Mutations in a minibinder against Lysin

The target is Lysin: MAVNINHVIGWFDTRKGNVTYSMYGSRNGTDGTADCSGSITQAIRDAGGKAYNYLYSTVTLAPYLAVNGFKRIAKNQDWDAQAGDIVMMSWGNDMASSGGAGGHVGIMKSPTEFISCDYWTGGQQGTAISEHQWEDYYATEVAKGLQYVEVWRLVGGPISASDVKVPVSGSVDQVLNVGEHFKGLPAYRVDRFEYVNNVEQVISYKLANGGHSEEFDWTNNGLGILSIDKVDENGNLVEDQRIDVGDYFRLHSDRIEVVDVDPATNGVAFGTRYGNIWASAESLTEVE

The starting binder: MSEEEKEVLREALEEFEEYLFNEARRIAEEEGIEYATQSDLRQIIYDHLGESFEQYRELEEYL

The predicted pose of the binder on its target:
């Protein structure tokens, strides 16, 4: 799979006039709202990029760019801009300090024209996607305290359109159907144990790395303590299989059947002894 | 599997899990381990009941 950079740019062009800025909605345009980094994440995904676990922020976007074949080509310096360059900005000293309102990201449409999902109009309905001459935009934002810019470019260039899903307005990527099988659920950390019928068989958990999303991928049902393997924080199996609160684990099975789907949330369910558990289909791999 | 067949399997797996933990408790008593926790029992299952454990996990994949 490879990203078609023209389709990344096209994601914005096709939605111009129809998106309202919000950090609290869908972030990817599916409810008519998006933010700067949510839009870039979704545009790359729709253009043939890898599935994402959540809509990245300016703090967390660079690894997603890297796994999709982008390389950082400029760091706080002028560059020979071209269409497709992803421009990341921070009002702090680096992208790690760009949290909340302290960061911005967009894409060059040409050597001089920048497009992004932004707050330029103060959130007026339908106006979030706007185009600017980059030099004017940059000068304006430097006057407002912009301190850091880095630029990422797709190495190897665009691939044929046949490898790219046709962009649709904010669709969630659903790749699994009932009766299909998957692997690739992430490692989790034990939050607490719960008892079912006076037996400690059910684990509640949170994402191991504190994930960007605040929502659990799992429903009210827990996992059986025998269904999991204890791992270290890097996902490697450990010899001491005693498991307690704060330990890391992963599902033992690499072949899990989808028993239900929810296209609105890009969710899949799988069965356990305690009932169905829901998880995000993002980053899951279909298996035989 | 039909939902009815899956429910039968869930019941069977519940009994199988109870068997594994009861055997682990018996092993703990034989080894002089007092007040074995669920974490201790899980380790005993890994160390001493591996064949039954793998069969349990195989069946669970049909849910």
């Amino acid at each position: 799979m490879a990203v078609n950079i023209n389709h990344v740019i096209g994601w914005f062009d096709t939605r111009k006039g129809n998106v309202t800025y919000s950090m609290y909605g869908s972030r990817n345009g599916t409810d008519g709202t998006a933010d700067c980094s949510g839009s870039i994440t979704q545009a790359i995904r729709d253009a043939g990029g890898k599935a994402y676990n959540y809509l990245y922020s300016t703090v967390t976007l660079a690894p997603y760019l890297a796994v999709n074949g982008f390389k950082r080509i400029a760091k706080n310096q002028d560059w020979d801009a071209q269409a497709g360059d992803i421009v990341m900005m921070s009002w702090g000293n680096d992208m790690a300090s760009s949290g909340g309102a302290g960061g911005h990201v967009g894409i060059m449409k040409s050597p001089t024209e920048f497009i992004s999902c932004d707050y330029w109009t103060g959130g007026q309905q339908g106006t979030a996607i706007s185009e600017h001459q980059w030099e004017d935009y940059y000068a304006t934002e430097v006057a407002k305290g912009l301190q850091y810019v880095e630029v990422w470019r797709l190495v190897g260039g665009p691939i044929s359109a046949s490898d790219v899903k046709v962009p649709v307005s904010g669709s969630v990527d659903q790749v699994l159907n009932v009766g299909e099988h998957f692997k690739g659920l992430p490692a989790y950390r034990v939050d607490r144990f719960e008892y079912v019928n006076n037996v400690e068989q059910v684990i509640s958990y949170k994402l191991a790395n504190g994930g960007h999303s605040e929502e659990f991928d799992w429903t009210n049902n827990g996992l059986g303590i025998l269904s999991i393997d204890k791992v270290d924080e890097n996902g490697n199996l450990v010899e001491d299989q005693r498991i307690d609160v704060g330990d890391y684990f992963r599902l033992h099975s690499d072949r899990i059947e989808v028993v239900d789907v929810d296209p609105a949330t890009n969710g899949v369910a799988f069965g356990t002894r305690y009932g169905n558990i829901w998880a995000s289909a993002e980053s899951l791999t279909e298996v035989e | 599997m039909s939902e009815e067949e899956k429910e039968v399997l869930r019941e069977a797996l519940e009994e199988f899990e109870e068997y594994l933990f009861n055997e682990a408790r018996r092993i703990a008593e034989e080894e002089g381990i007092e007040y074995a926790t669920q974490s201790d029992l899980r380790q005993i299952i890994y160390d001493h009941l591996g064949e039954s454990f793998e069969q349990y996990r195989e069946l669970e994949e049909y849910l």

All structures and changes in binding described here are computed predictions, and none has been confirmed by measurement.

Round 1 changes binder Glu18 to Gln in the first helix and Gln38 to Glu in the second. Glu18 has no steady contact, while Gln38 rests against target Glu200. Predicted affinity falls sharply, and no reliable binding arrangement emerges. Repulsion between Glu38 and target Glu200 may contribute.

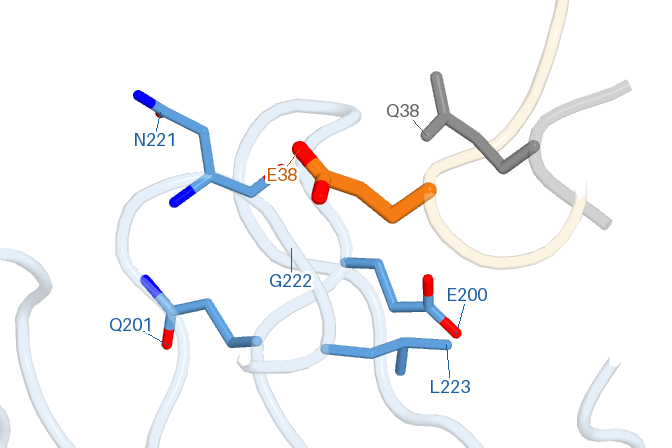
Gln38 to Glu near target Glu200, with the old side chain gray, the new one orange and target residues blue. These views use one predicted model apiece and draw its polar contacts as dashes; the text follows the consensus of the predictions, so the two can differ.

Round 2 changes Arg42 to Met and Gln43 to His in the second helix. Both hydrogen-bond to the target backbone, Arg42 at Ile225, Ile228 and Gln241, and Gln43 at Gln241 and Arg242. The pair is predicted to be deleterious. His43 still forms hydrogen bonds, but Met42 only touches target Ile225, so the lost backbone bonds probably matter.

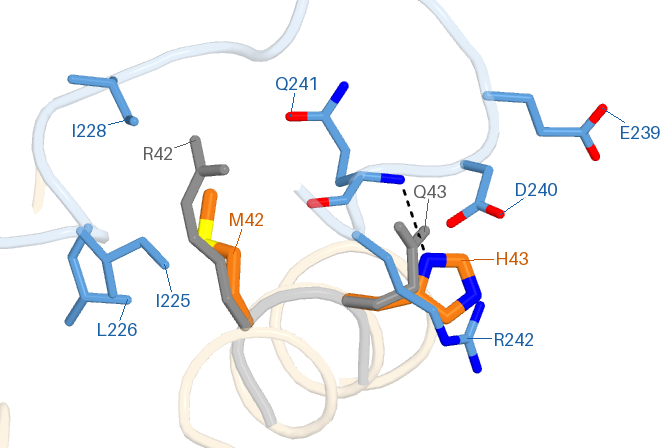
Arg42 to Met and Gln43 to His near target Ile225, Gln241 and Arg242.

Round 3 revisits those backbone-binding residues with Arg42 to Tyr and Gln43 to Trp, adding Tyr46 to Gln. Tyr46 hydrogen-bonds to target Asp229 and Gln241. The predicted loss is large, leaving the binder's placement uncertain. Two bulky rings may fit poorly against the target backbone.

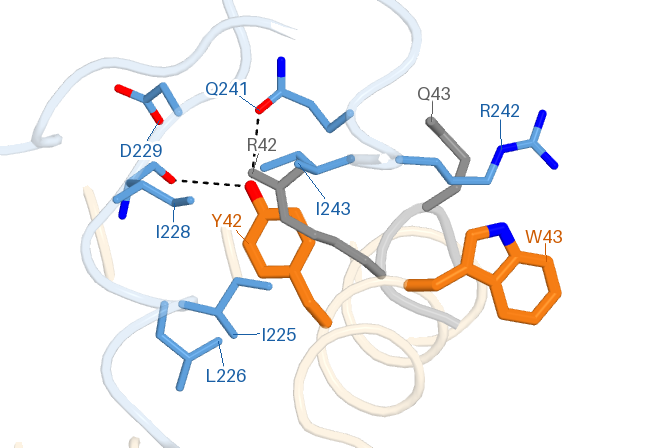
Arg42 to Tyr and Gln43 to Trp near target Ile225 and Gln241.

Round 4 combines Val8 to Asn, at a first-helix position without steady contact, and Arg42 to Lys at the backbone site. Predicted affinity rises, and this becomes the working design. Asn8 bonds to the backbone of target Phe70 and meets target Lys71 and Trp152, while Lys42 keeps the bonds to target Ile225 and Ile228. Binder Glu11 also gains a salt bridge with target Arg72. Engaging this additional surface may explain the gain, though neither mutation is tested alone.

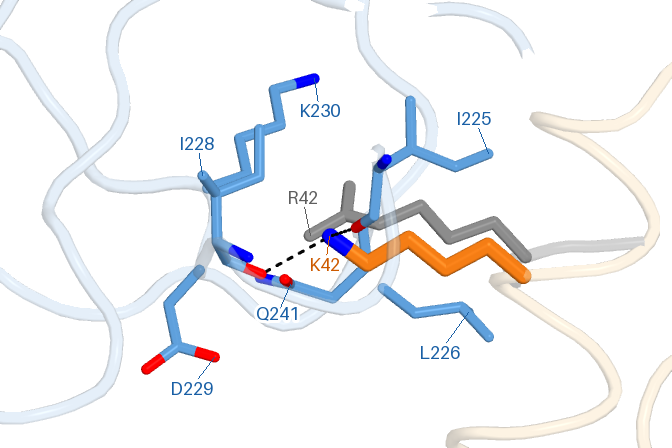
Arg42 to Lys near target Ile225 and Ile228.

Round 5 changes Glu15 to Trp, Ser39 to Asp and Leu63 to Asn. Glu15 pairs with target Arg72 and Lys75, Ser39 bonds to the backbone of target Ile243, and terminal Leu63 touches target Gly271 and Thr272. The set is predicted to be very damaging and yields no dependable complex, perhaps because contacts on separate patches are disturbed together.

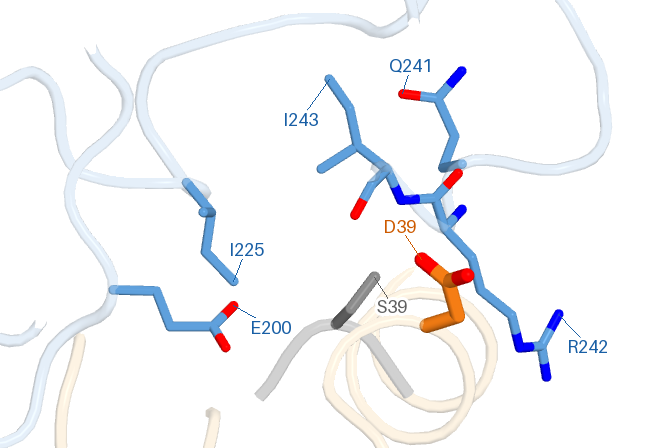
Ser39 to Asp near target Glu200 and Ile243.

Round 6 changes Phe16 to Ala, Glu17 to Tyr and Phe53 to Gln. Phe16 lies against target Thr60 and Pro63, Glu17 bonds to target Arg273 and Tyr274, and Phe53 touches target Leu226. The variant is predicted to bind more weakly. Tyr17 and Gln53 both reach target Leu226, but Ala16 only grazes target Pro63. Reduced packing and the lost Glu17 salt bridge may outweigh the new contacts.

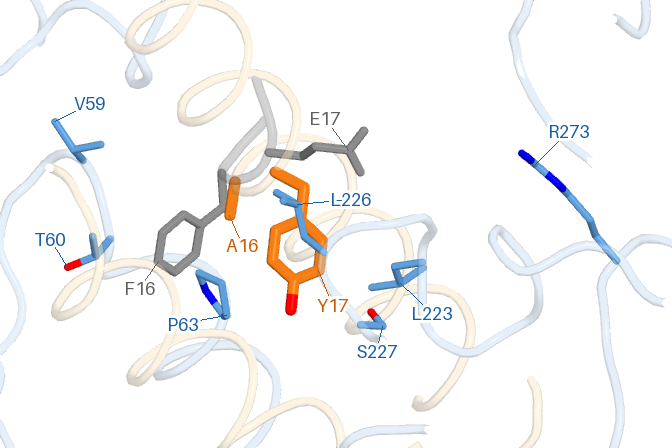
Glu17 to Tyr and Phe16 to Ala near target Pro63, Leu226 and Arg273.

Round 7 changes Leu13 to Glu, Lys42 to His and Glu58 to Met. Leu13 touches target Pro63 and Arg273, Lys42 holds the backbone site, and Glu58 bonds to target Asn53. Predicted affinity falls. His42 still bonds to the target backbone and Met58 meets target Tyr52 and Asn53, but Glu13 has no steady partner, suggesting a cost for replacing nonpolar packing with charge.

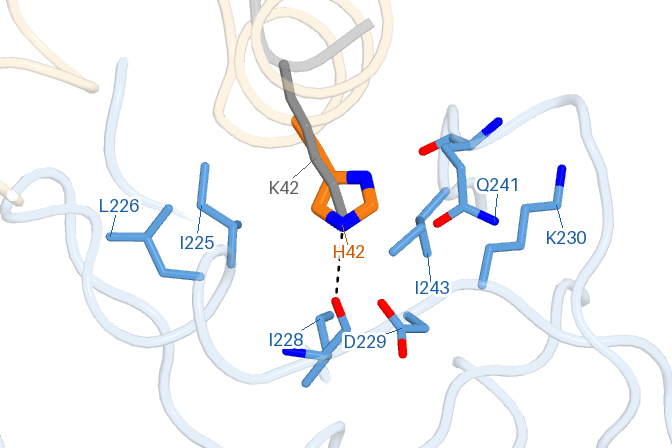
Lys42 to His near target Ile225, Ile228 and Gln241.

Round 8 changes Leu59 to Thr and Tyr62 to Phe, late in the second helix. Leu59 sits among target Tyr56, Pro63, Tyr64 and Val67, and Tyr62 touches target Lys50 and Val67. A large predicted loss follows. With no trustworthy bound structure, contacts cannot show whether the smaller side chain or the missing hydroxyl matters.

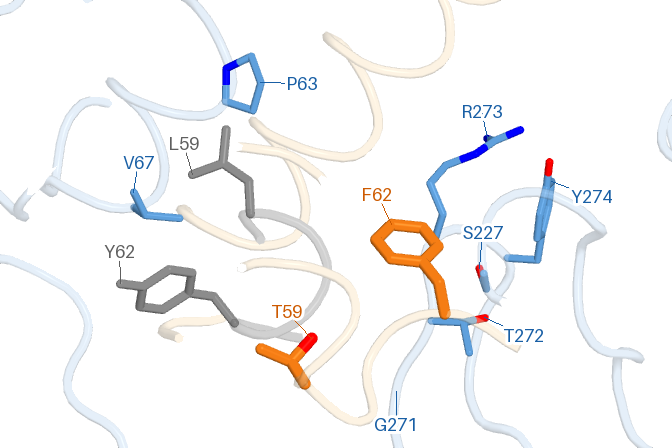
Tyr62 to Phe and Leu59 to Thr, with target Pro63, Val67 and Arg273.

Round 9 combines Glu15 to Lys, Leu20 to Met and Leu59 to Thr. Glu15 pairs with target Arg72 and Lys75, Leu20 grazes target Leu226, and Leu59 covers the patch around target Pro63. Predicted affinity falls steeply. The binder shifts, Met20 remains peripheral, and neither Lys15 nor Thr59 holds a steady contact. Charge reversal beside two basic target residues is a plausible cause.

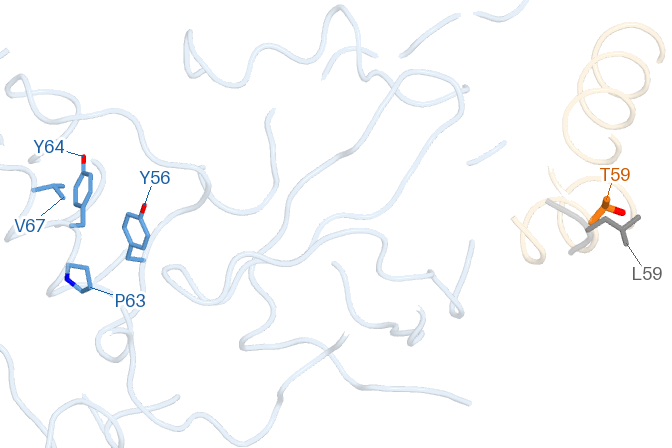
Leu59 to Thr near target Tyr56, Pro63 and Val67.

Round 10 changes Arg10 to Tyr, Glu14 to Asn and Glu58 to Arg. Arg10 and Glu14 touch target Arg273, Arg10 bonds to the backbone of target Thr272, and Glu58 bonds to target Asn53. The combination is predicted to be strongly deleterious. Tyr10 and Asn14 keep their neighbours, but Arg58 scarcely reaches its partner, and binder Glu60 loses contact with target Thr272 and Arg273. The end of the second helix may be loosened.

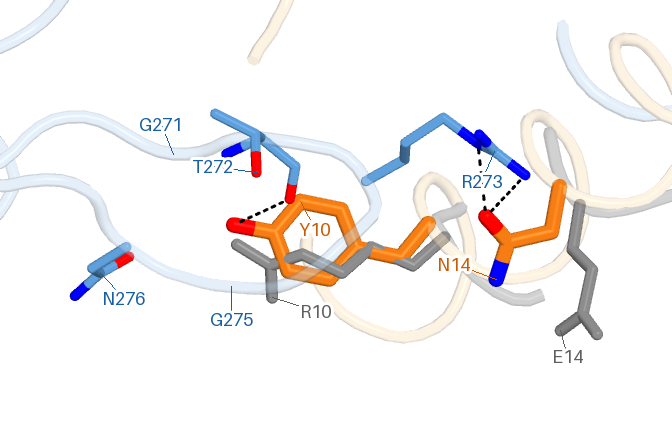
Arg10 to Tyr and Glu14 to Asn near target Thr272 and Arg273.

Round 11 changes Gln43 to His and Glu51 to Met. Gln43 bonds to the target backbone at Glu239, Gln241 and Arg242, and Glu51 leans on target Tyr54. Predicted binding is much weaker, with no settled placement. A rigid ring may not reproduce all of glutamine's backbone bonds.

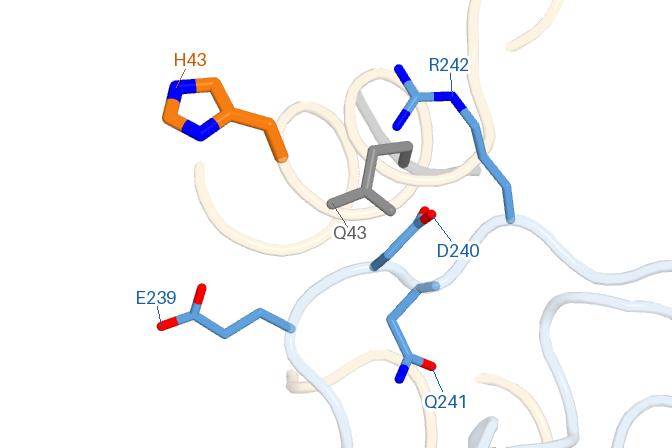
Gln43 to His beside target Glu239 through Arg242.

Round 12 changes Asn8 to Phe and Gln43 to Arg, replacing residues that bond to the backbone at target Phe70 and around target Gln241. The pair is predicted to be highly damaging, and no reliable complex forms. Larger side chains may be unable to take over from these amides.

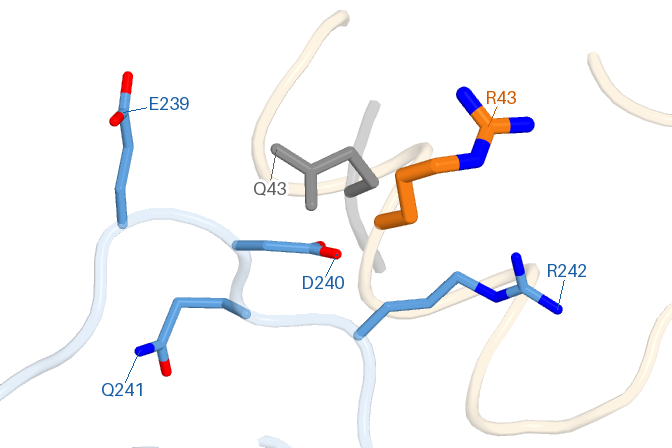
Gln43 to Arg near target Gln241 and Arg242.

Round 13 changes Glu14 to Pro, Glu18 to Gln and Arg57 to Val. Glu14 touches target Arg273, Glu18 lies near like-charged target Asp94, and Arg57 bonds to target Leu226, Ile228, Asp229 and His252. Predicted affinity drops markedly. Gln18 removes the repulsion and Pro14 keeps its contact, but Val57 merely touches target His252. Losing arginine's polar network probably hurts, and proline may distort the first helix.

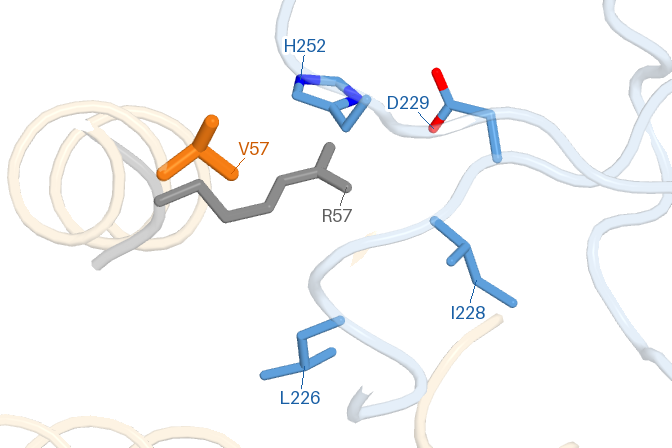
Arg57 to Val near target Asp229 and His252.

Round 14 changes Glu14, Ile45 and Glu51 each to Leu. They touch target Arg273, Leu226 (lightly) and Tyr54, respectively. The variant is predicted to bind far more weakly. Its placement is too uncertain for contacts to explain why.

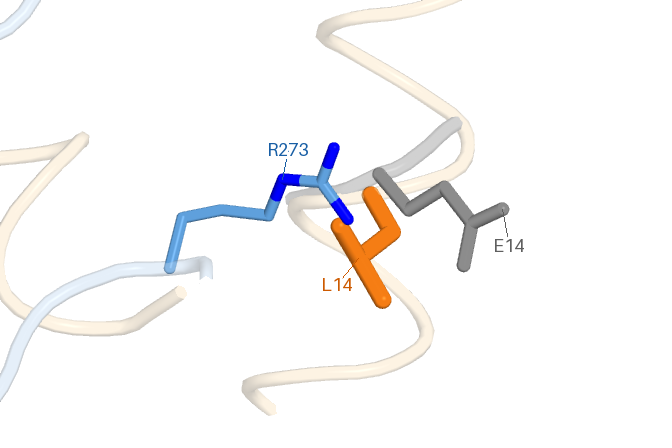
Glu14 to Leu beside target Arg273.

Round 15 changes Leu20 to Gln, Tyr46 to Phe and Glu60 to Gln. Leu20 grazes target Leu226, Tyr46 touches target Gln241, and Glu60 bonds to target Ser227 and Arg273. The set is predicted to be roughly neutral and is not carried forward. Gln20 and Phe46 make only glancing contact, while Gln60 keeps the bond to target Ser227, which may explain the tolerance.

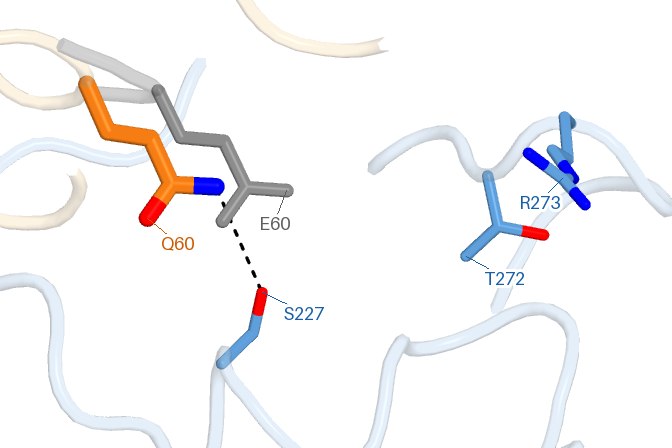
Glu60 to Gln near target Ser227 and Arg273.

Round 16 changes Phe16 to Leu, Phe53 to Ala and Leu59 to Thr. Phe16 touches target Thr60 and Pro63, Phe53 meets target Leu226, and Leu59 covers the patch around target Pro63. The set is predicted to be beneficial and enters the working design. Leu16 keeps both partners, Thr59 retains target Tyr56, Pro63 and Val67, and Ala53 has no steady contact. Binder Phe21, Ile45 and Gln55 gain contacts with target Ile225, Leu226 and Thr60, respectively. Smaller side chains may let the helices settle differently. Thr59 also appears in two large predicted losses, so it cannot take the credit alone.

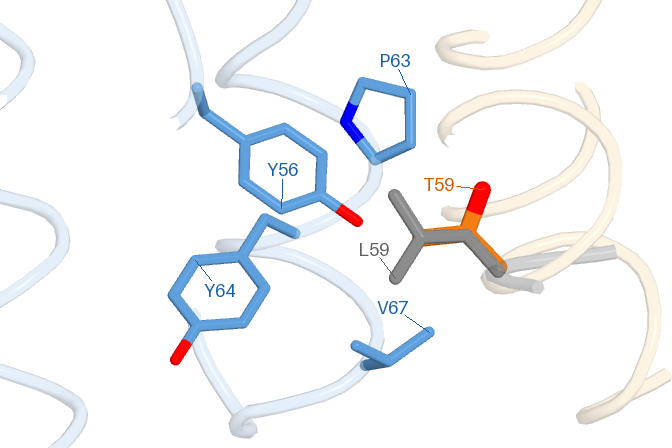
Leu59 to Thr near target Tyr56, Pro63, Tyr64 and Val67.

Round 17 changes Lys42 to Arg, Glu58 to Arg and Glu60 to Leu. Lys42 holds the backbone site, Glu58 bonds to target Asn53 and Tyr56, and Glu60 to target Ser227. The predicted loss is large. Arg42 recovers its original contacts, but Arg58 turns to the backbone of target Ala51, and Leu60 only rests against target Ser227. Losing the glutamates' hydrogen bonds is the likelier cause.

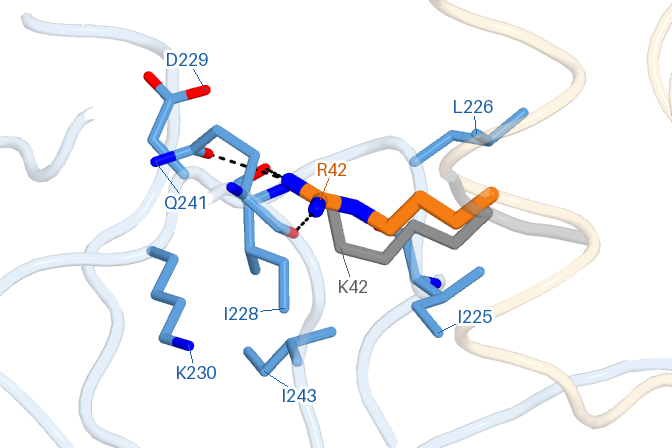
Lys42 to Arg near target Ile225, Ile228 and Gln241.

The best design comes from round 16 and carries Val8 to Asn, Phe16 to Leu, Arg42 to Lys, Phe53 to Ala and Leu59 to Thr. Its interface is confidently modelled, and it is predicted to bind far more tightly than the start.

Its sequence: MSEEEKENLREALEELEEYLFNEARRIAEEEGIEYATQSDLKQIIYDHLGESAEQYRETEEYL

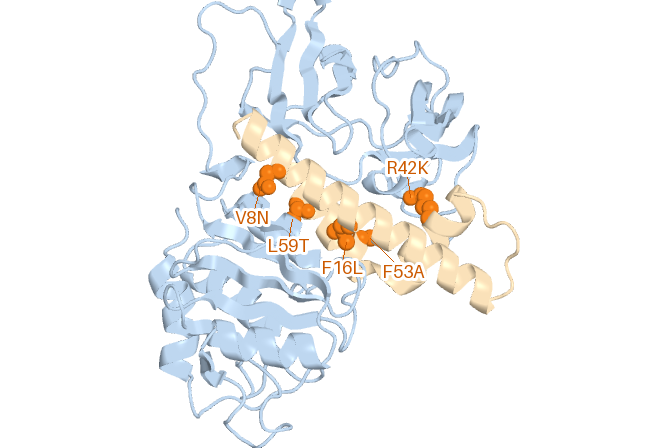
The final complex, with the target pale blue, the binder pale orange and side chains that differ from the start as orange spheres.

The predictions favor a binder that engages two target regions, although mutations always come in groups, so individual preferences are inferences. Along target Ile225 to Ile243, they favor flexible hydrogen-bond donors that reach the backbone: binder Lys42, Gln43 and Arg57. Binder Ser39 and Asp40 add polar contacts, Phe21, Ile45 and Tyr56 cover target Leu226, and position 60 suits Glu or Gln facing target Ser227.

Around target Pro63, they favor nonpolar packing from binder Leu13 and Leu16, with Thr59 accepted alongside Leu16 and Ala53. Flanking this patch, they favor binder Asn8 against the target backbone, acids at binder positions 11 and 15 facing target Arg72, and hydrogen bonds from binder Gln55 and Glu58. The binder changes to avoid are those accompanying predicted losses, chiefly positive charge at 15 or 58, an acid at 13, rings at 8, 42 or 43, proline at 14, and nonpolar replacements at 42, 57 or 60.